# Mutations in a minibinder against TsaE

The target is the tRNA threonylcarbamoyladenosine biosynthesis protein TsaE from Candidatus Cloacimonadota.

Target sequence: MEPPVTKPKTIKLDSEQDTRDLAAFIAPLLRPGDVICLYGDLGSGKTFFARALAAKLGITDLVDSPSFVLFKEYSGGKFPFYHLDLYRLKNKAEFLDLGITDLIDSGVTLIEWPELAARYLPDRIMNLSLRFVFEGRQRSVEIIAKGRFSDYFV

Starting binder: MEIEIEKRIRRHSPNLLEVEMLFRDKNGKLRRERQILAFEPEFSLEEKIEVLRQVVRWSEQIVRLAL

All structures and outcomes here are model predictions, and none has been tested by experiment.

## L16Q

Problem: The starting binder is the first template, the design to beat. Its Leu16, on the second strand, rests against target Glu94 and Asp97. Does L16Q favour or disfavour binding?

Solution: It is predicted to do neither, and the template stays. Gln16 hydrogen-bonds to the backbone of target Glu94, but binder Ser13 loses its hydrogen bond to target Asp97. Gains and losses may cancel.

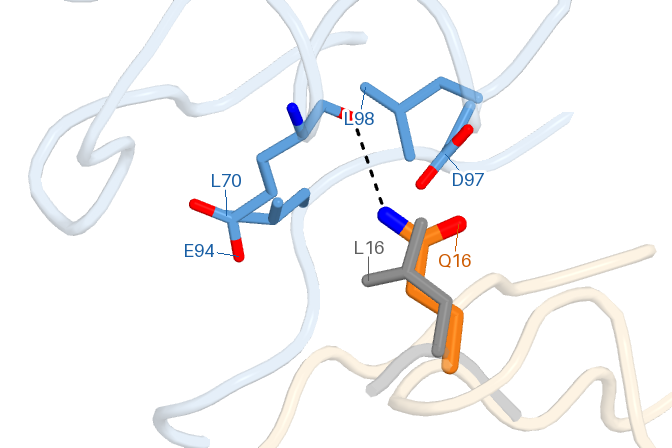
L16Q, with the old side chain in gray, the new in orange, and target Leu70, Glu94, Asp97 and Leu98 in blue. Throughout, dashed lines are the polar contacts of just the one model drawn; the discussion ignores those that don't recur across predictions.

## E33Y and R34A

Problem: On the binder's third strand, Glu33 contacts target Lys72, Tyr74 and Ser75, while Arg34 touches target Phe71 and salt-bridges Glu73. Does binding get worse or better with E33Y and R34A?

Solution: Far worse, the prediction says. The candidate cannot be placed reliably on the target. Losing salt bridges may contribute, but neither mutation can be singled out.

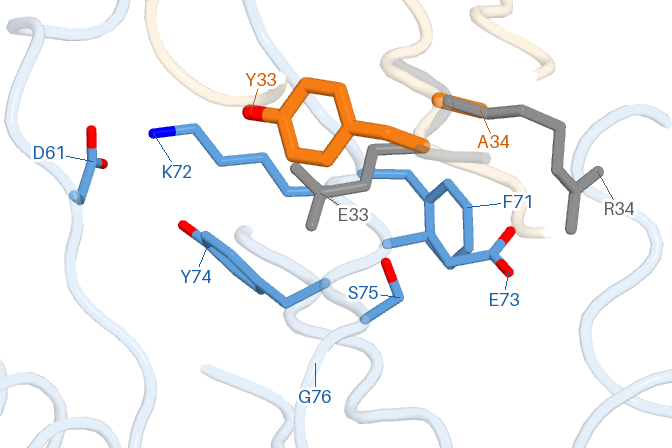
E33Y and R34A, shown with target Phe71, Lys72, Glu73, Tyr74 and Ser75.

## R34E and A38D

Problem: Binder Arg34 pairs with target Glu73. Along the same strand, Ala38 touches target Leu70 and bonds to the Phe68 backbone. Rate R34E with A38D: helps, hurts, or neutral?

Solution: Hurts badly in the model, which finds no convincing binding arrangement. Glu34 plausibly repels target Glu73, while Asp38 would bring charge beside a hydrophobic leucine.

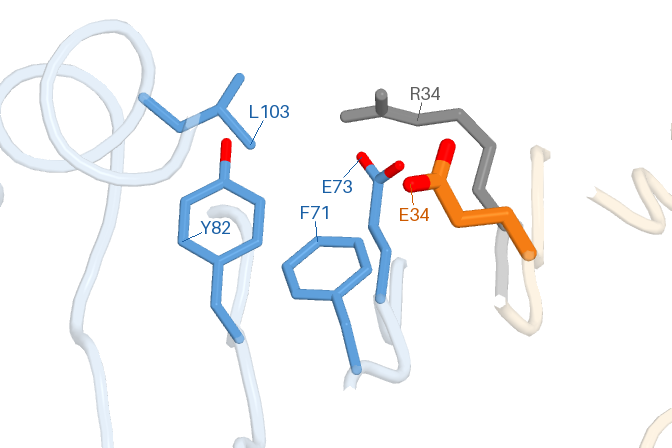
R34E laid onto the earlier design's pose, with target Phe71, Glu73, Tyr82 and Leu103.

## L16F

Problem: Binder Leu16 lies against target Glu94 and Asp97. Say plainly whether L16F helps or harms binding.

Solution: It is predicted to help, and this candidate becomes the template. Phe16 keeps those neighbours and also reaches target Leu70 and Leu98. The ring probably covers a hydrophobic patch that leucine and glutamine leave open.

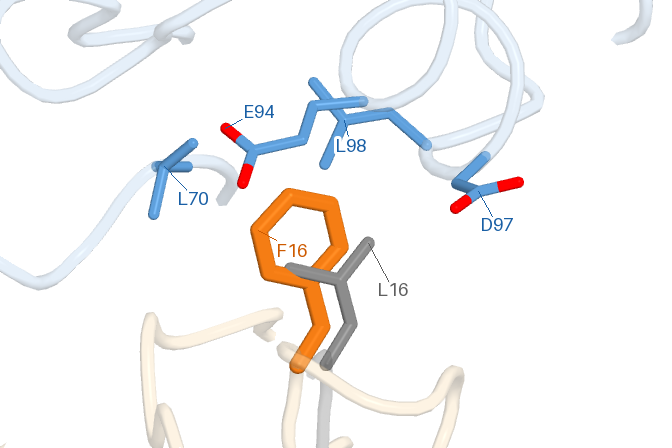
L16F among target Leu70, Glu94, Asp97 and Leu98.

## E33D and I62R

Problem: Binder Glu33 touches target Tyr74 and hydrogen-bonds to Ser75. Ile62, on the binder's helix, grazes target Asp61. Do E33D and I62R strengthen or weaken the complex?

Solution: They weaken the modelled complex. Arg62 gains a salt bridge to target Asp61, while Asp33 keeps target Ser75 but loses Tyr74. The shorter side chain may cost more than the bridge repays, though the effects are not separated.

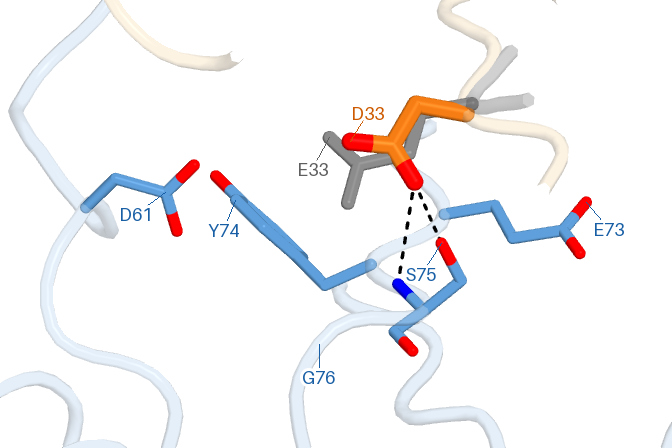
E33D near target Asp61, Tyr74 and Ser75.

## I36Y

Problem: Binder Ile36 pairs its backbone with target Leu70 and Phe71, and nestles against Phe71 and Leu98. Would swapping the template for I36Y be an improvement?

Solution: No, a predicted setback. Tyr36 adds a hydrogen bond to the backbone of target Asp97, but binder His12 and Ser13 lose contacts with that residue. The larger ring seems to displace its neighbours.

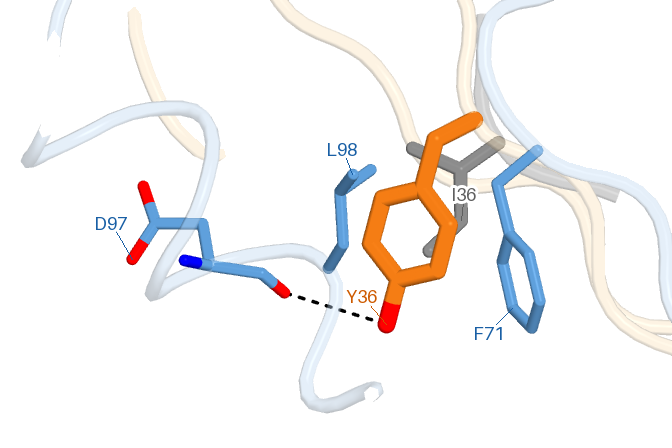
I36Y beside target Phe71, Asp97 and Leu98.

## W58A

Problem: Trp58, on the binder's helix, leans on target Val63 and Lys72. Comment on whether W58A favours or disfavours binding.

Solution: It disfavours predicted binding. Ala58 makes no lasting contact with the target, presumably because a methyl group cannot span the gap that the indole fills.

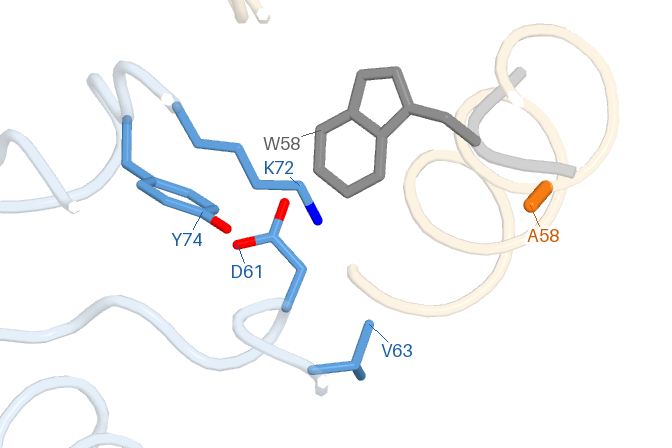
W58A with target Asp61, Val63, Lys72 and Tyr74.

## E33R

Problem: Binder Glu33 meets target Tyr74 and Ser75. Does binding get worse or better with E33R?

Solution: Better, by prediction, and E33R joins the template. Arg33 retains target Tyr74 and the Ser75 backbone bond, and adds a salt bridge to Asp61. A long, positive side chain appears to suit this acidic neighbour. Binder Arg32 also gains a bridge to target Glu73.

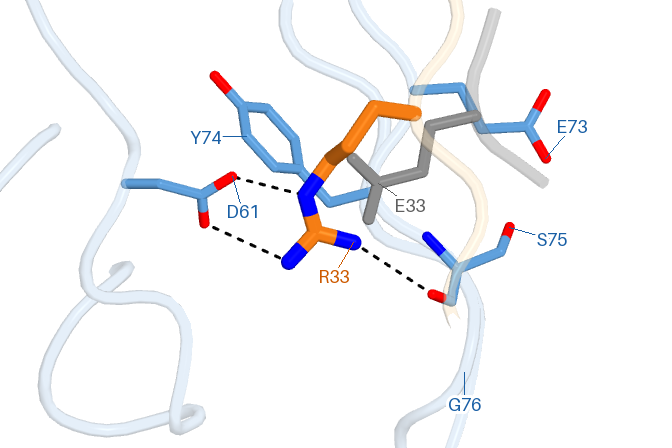
E33R with target Asp61, Glu73, Tyr74 and Ser75.

## R34S

Problem: Binder Arg34 holds target Glu73 through backbone pairing, packing and a salt bridge. Rate R34S: helps, hurts, or neutral?

Solution: Hurts, as computed. Ser34 keeps only the backbone bond, suggesting that arginine's reach and charge add something beyond strand pairing.

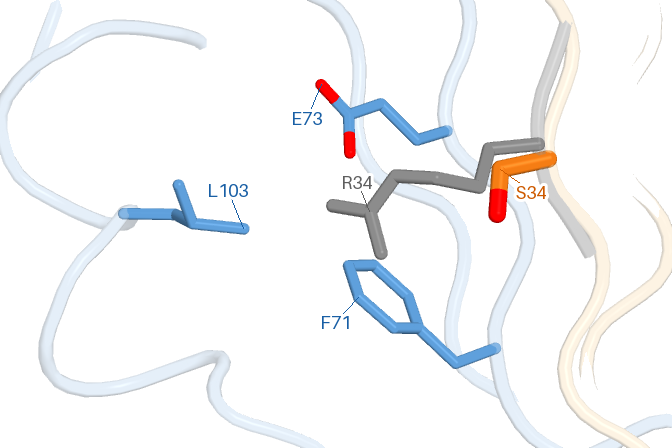
R34S near target Phe71, Glu73 and Leu103.

## R32K and Q54E

Problem: Binder Arg32 salt-bridges target Glu73 and pairs with the Ser75 backbone. Gln54, on the binder's helix, has no consistent target partner. Do R32K and Q54E help or harm binding?

Solution: They help in the model, and both enter the template. Lys32 preserves arginine's interactions and also settles against target Ser75, while Glu54 makes no persistent contact here. A closer fit may explain the gain, but neither mutation is tried alone.

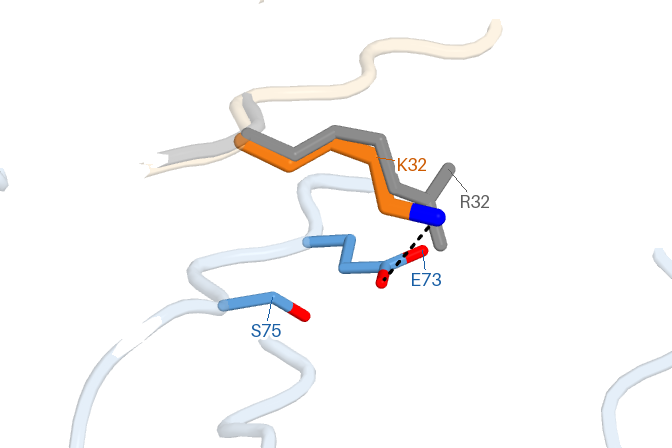
R32K beside target Glu73 and Ser75.

## F16H and R31S

Problem: Binder Phe16 covers target Leu70, Glu94, Asp97 and Leu98, and binder Arg31 bonds to the backbone of target Gly76. Do F16H and R31S strengthen or weaken the complex?

Solution: They are expected to weaken it. His16 hydrogen-bonds to target Glu94 but leaves the rest of the patch, and Ser31 only brushes the target. Lost hydrophobic cover, the lost backbone bond, or both could be responsible.

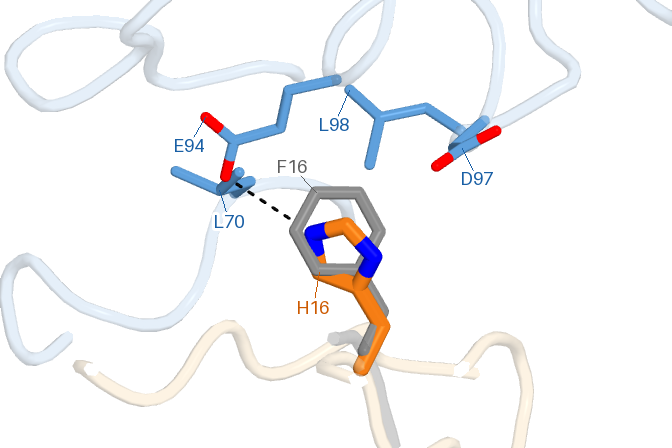
F16H among target Leu70, Glu94, Asp97 and Leu98.

## Q35R

Problem: Gln35, on the binder's third strand, lies against target Val69 and Lys72. Would swapping the template for Q35R be an improvement?

Solution: Yes, a predicted improvement, and it becomes the template. Arg35 keeps the same neighbours despite bringing positive charge near target Lys72. Binder Leu37 and Ala38 gain packing against target Val69 and Phe68 respectively, but other packing disappears. The contacts do not clearly explain the gain.

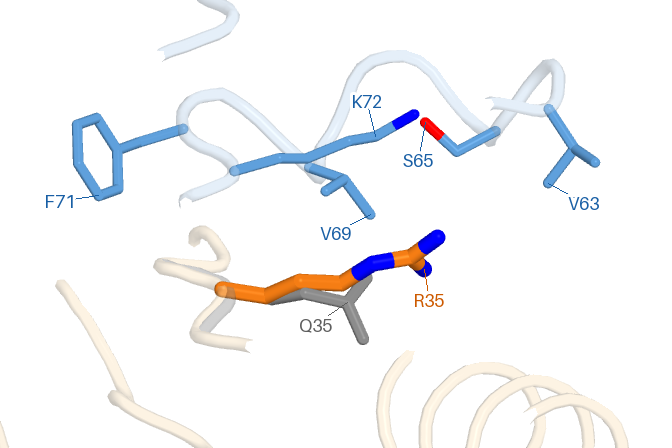
Q35R with target Val63, Val69 and Lys72.

## R33K

Problem: Binder Arg33 salt-bridges target Asp61, lies against it and Tyr74, and bonds to the Ser75 backbone. Does R33K favour or disfavour binding?

Solution: It strongly disfavours predicted binding. Lys33 keeps only the salt bridge, and binder Lys32 loses its backbone pairing with target Ser75. Charge alone seems insufficient: arginine's flat guanidinium group probably supplies packing and hydrogen bonding together.

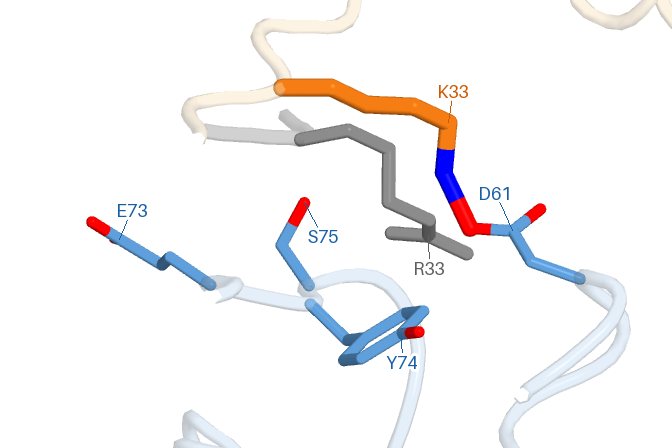
R33K near target Asp61, Tyr74 and Ser75.

## R31S and E54Y

Problem: Binder Arg31 bonds to the backbone of target Gly76, and binder Glu54 now touches target Pro66 and Phe68. Does binding get worse or better with R31S and E54Y?

Solution: Worse, according to the model. Tyr54 additionally reaches target Val69, but Ser31 loses the backbone bond. Both candidates carrying R31S fall behind, which casts suspicion on it without isolating it.

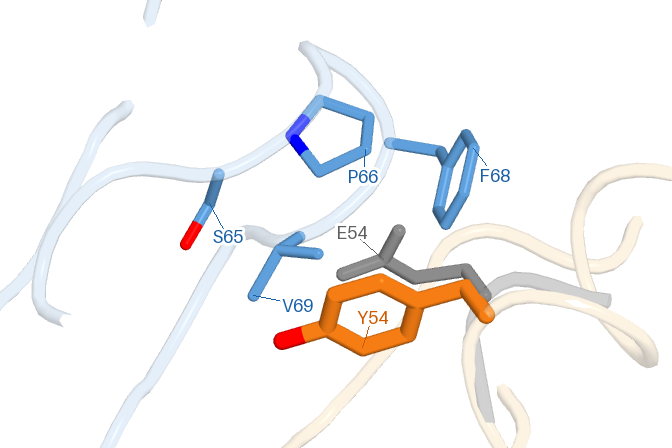
E54Y beside target Pro66, Phe68 and Val69.

## R31K and K32F

Problem: Binder Arg31 engages target Gly76, while binder Lys32 holds target Glu73 and Ser75. Rate R31K with K32F: helps, hurts, or neutral?

Solution: Hurts greatly, as modelled. Both new residues merely skim the target, the binder shifts, and its Arg33 trades target Asp61 for Glu73. This end of the strand may keep the pairing in register.

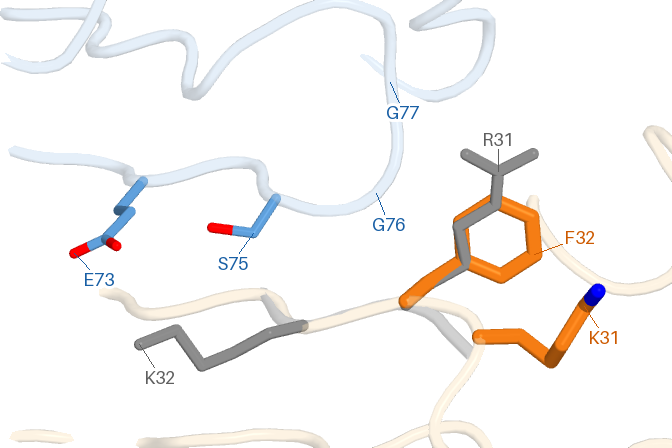
R31K and K32F with target Glu73, Ser75, Gly76 and Gly77.

## E50A

Problem: Glu50, on the binder's helix, touches target Phe68. Say plainly whether E50A helps or harms binding.

Solution: Neither, really, in the prediction, so the template stays. Ala50 scarcely reaches the ring, suggesting that this contact contributes little.

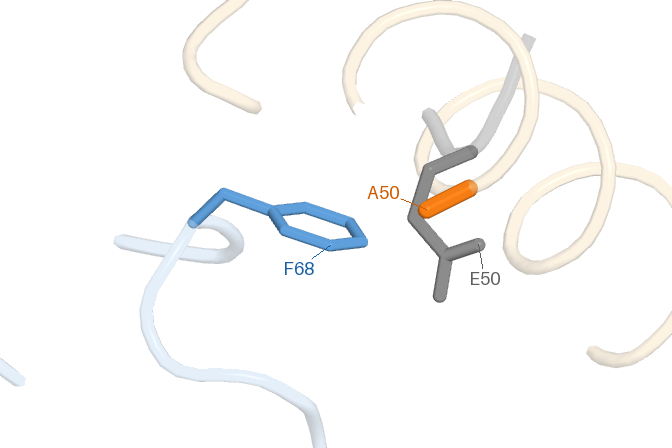
E50A beside target Phe68.

## F39I

Problem: Phe39 sits in a binder loop without a regular target contact. Does F39I strengthen or weaken the complex?

Solution: It is predicted to do neither, and Phe39 is kept. Ile39 also stays clear of the target, which probably explains the indifference.

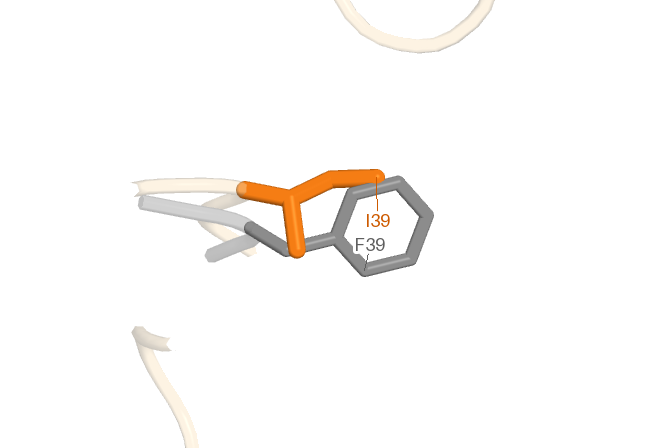
F39I, with no target residue close enough to draw.

## R33H and R57N

Problem: Binder Arg33 engages target Asp61, Tyr74 and Ser75. Arg57, on the binder's helix, grazes target Asp64. Would adopting R33H and R57N improve on the template?

Solution: No, a large predicted setback. His33 loses the salt bridge and hardly meets the target, and Asn57 has no stable contact. Histidine's shorter reach and mostly neutral ring are the likelier cause, given this position's sensitivity to R33K.

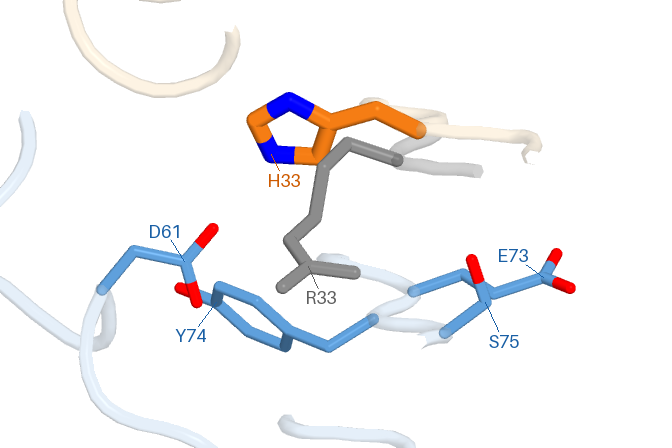
R33H near target Asp61, Glu73, Tyr74 and Ser75.

## V51R

Problem: Val51, on the binder's helix, rests on target Phe68. Comment on whether V51R favours or disfavours binding.

Solution: It disfavours computed binding. Arg51 still touches target Phe68, but binder Ala38 no longer packs there. A long, charged side chain may disturb the hydrophobic fit around the ring.

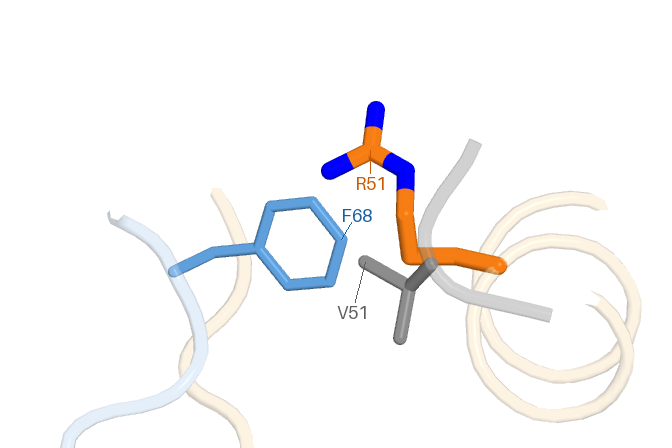
V51R beside target Phe68.

## L16F, R32K, E33R, Q35R and Q54E together

The best design carries these mutations. It is predicted to bind far better than the start, with a confidently modelled interface.

Final binder: MEIEIEKRIRRHSPNFLEVEMLFRDKNGKLRKRRRILAFEPEFSLEEKIEVLREVVRWSEQIVRLAL

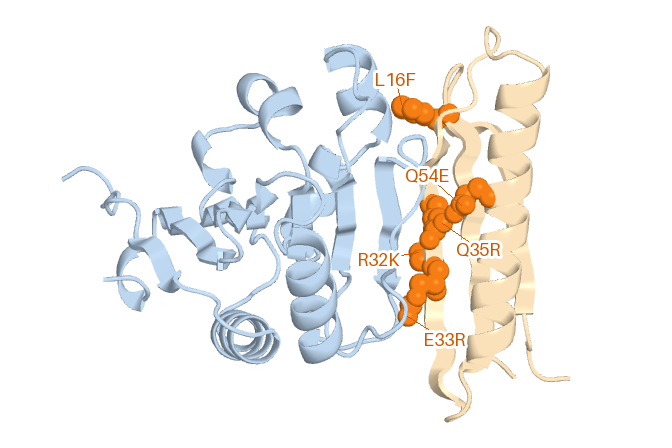
The whole final complex, with the target pale blue, the binder pale orange, and side chains that differ from the start as orange spheres.

The predictions favour a binder whose third strand pairs its backbone along target Phe68 to Ser75. On that strand, they prefer arginine specifically at 33, reaching target Asp61 and Tyr74, flanked by Lys32 and Arg34 facing target Glu73. Binder Arg31 appears worth keeping, isoleucine suits 36 better than tyrosine, and Arg35 is favoured for unclear reasons.

Around the strand, they favour hydrophobic side chains: binder Phe16 over target Leu70 and Leu98, compact Val51 against target Phe68, and tryptophan over alanine at binder position 58. Binder positions 39 and 50 tolerate the mutations tried.

The predictions argue against replacing binder Phe16 with a polar residue, shortening its arginines at 33 and 34, or placing arginine at 51. They also warn against gaining a hydrogen bond or salt bridge at the expense of existing packing.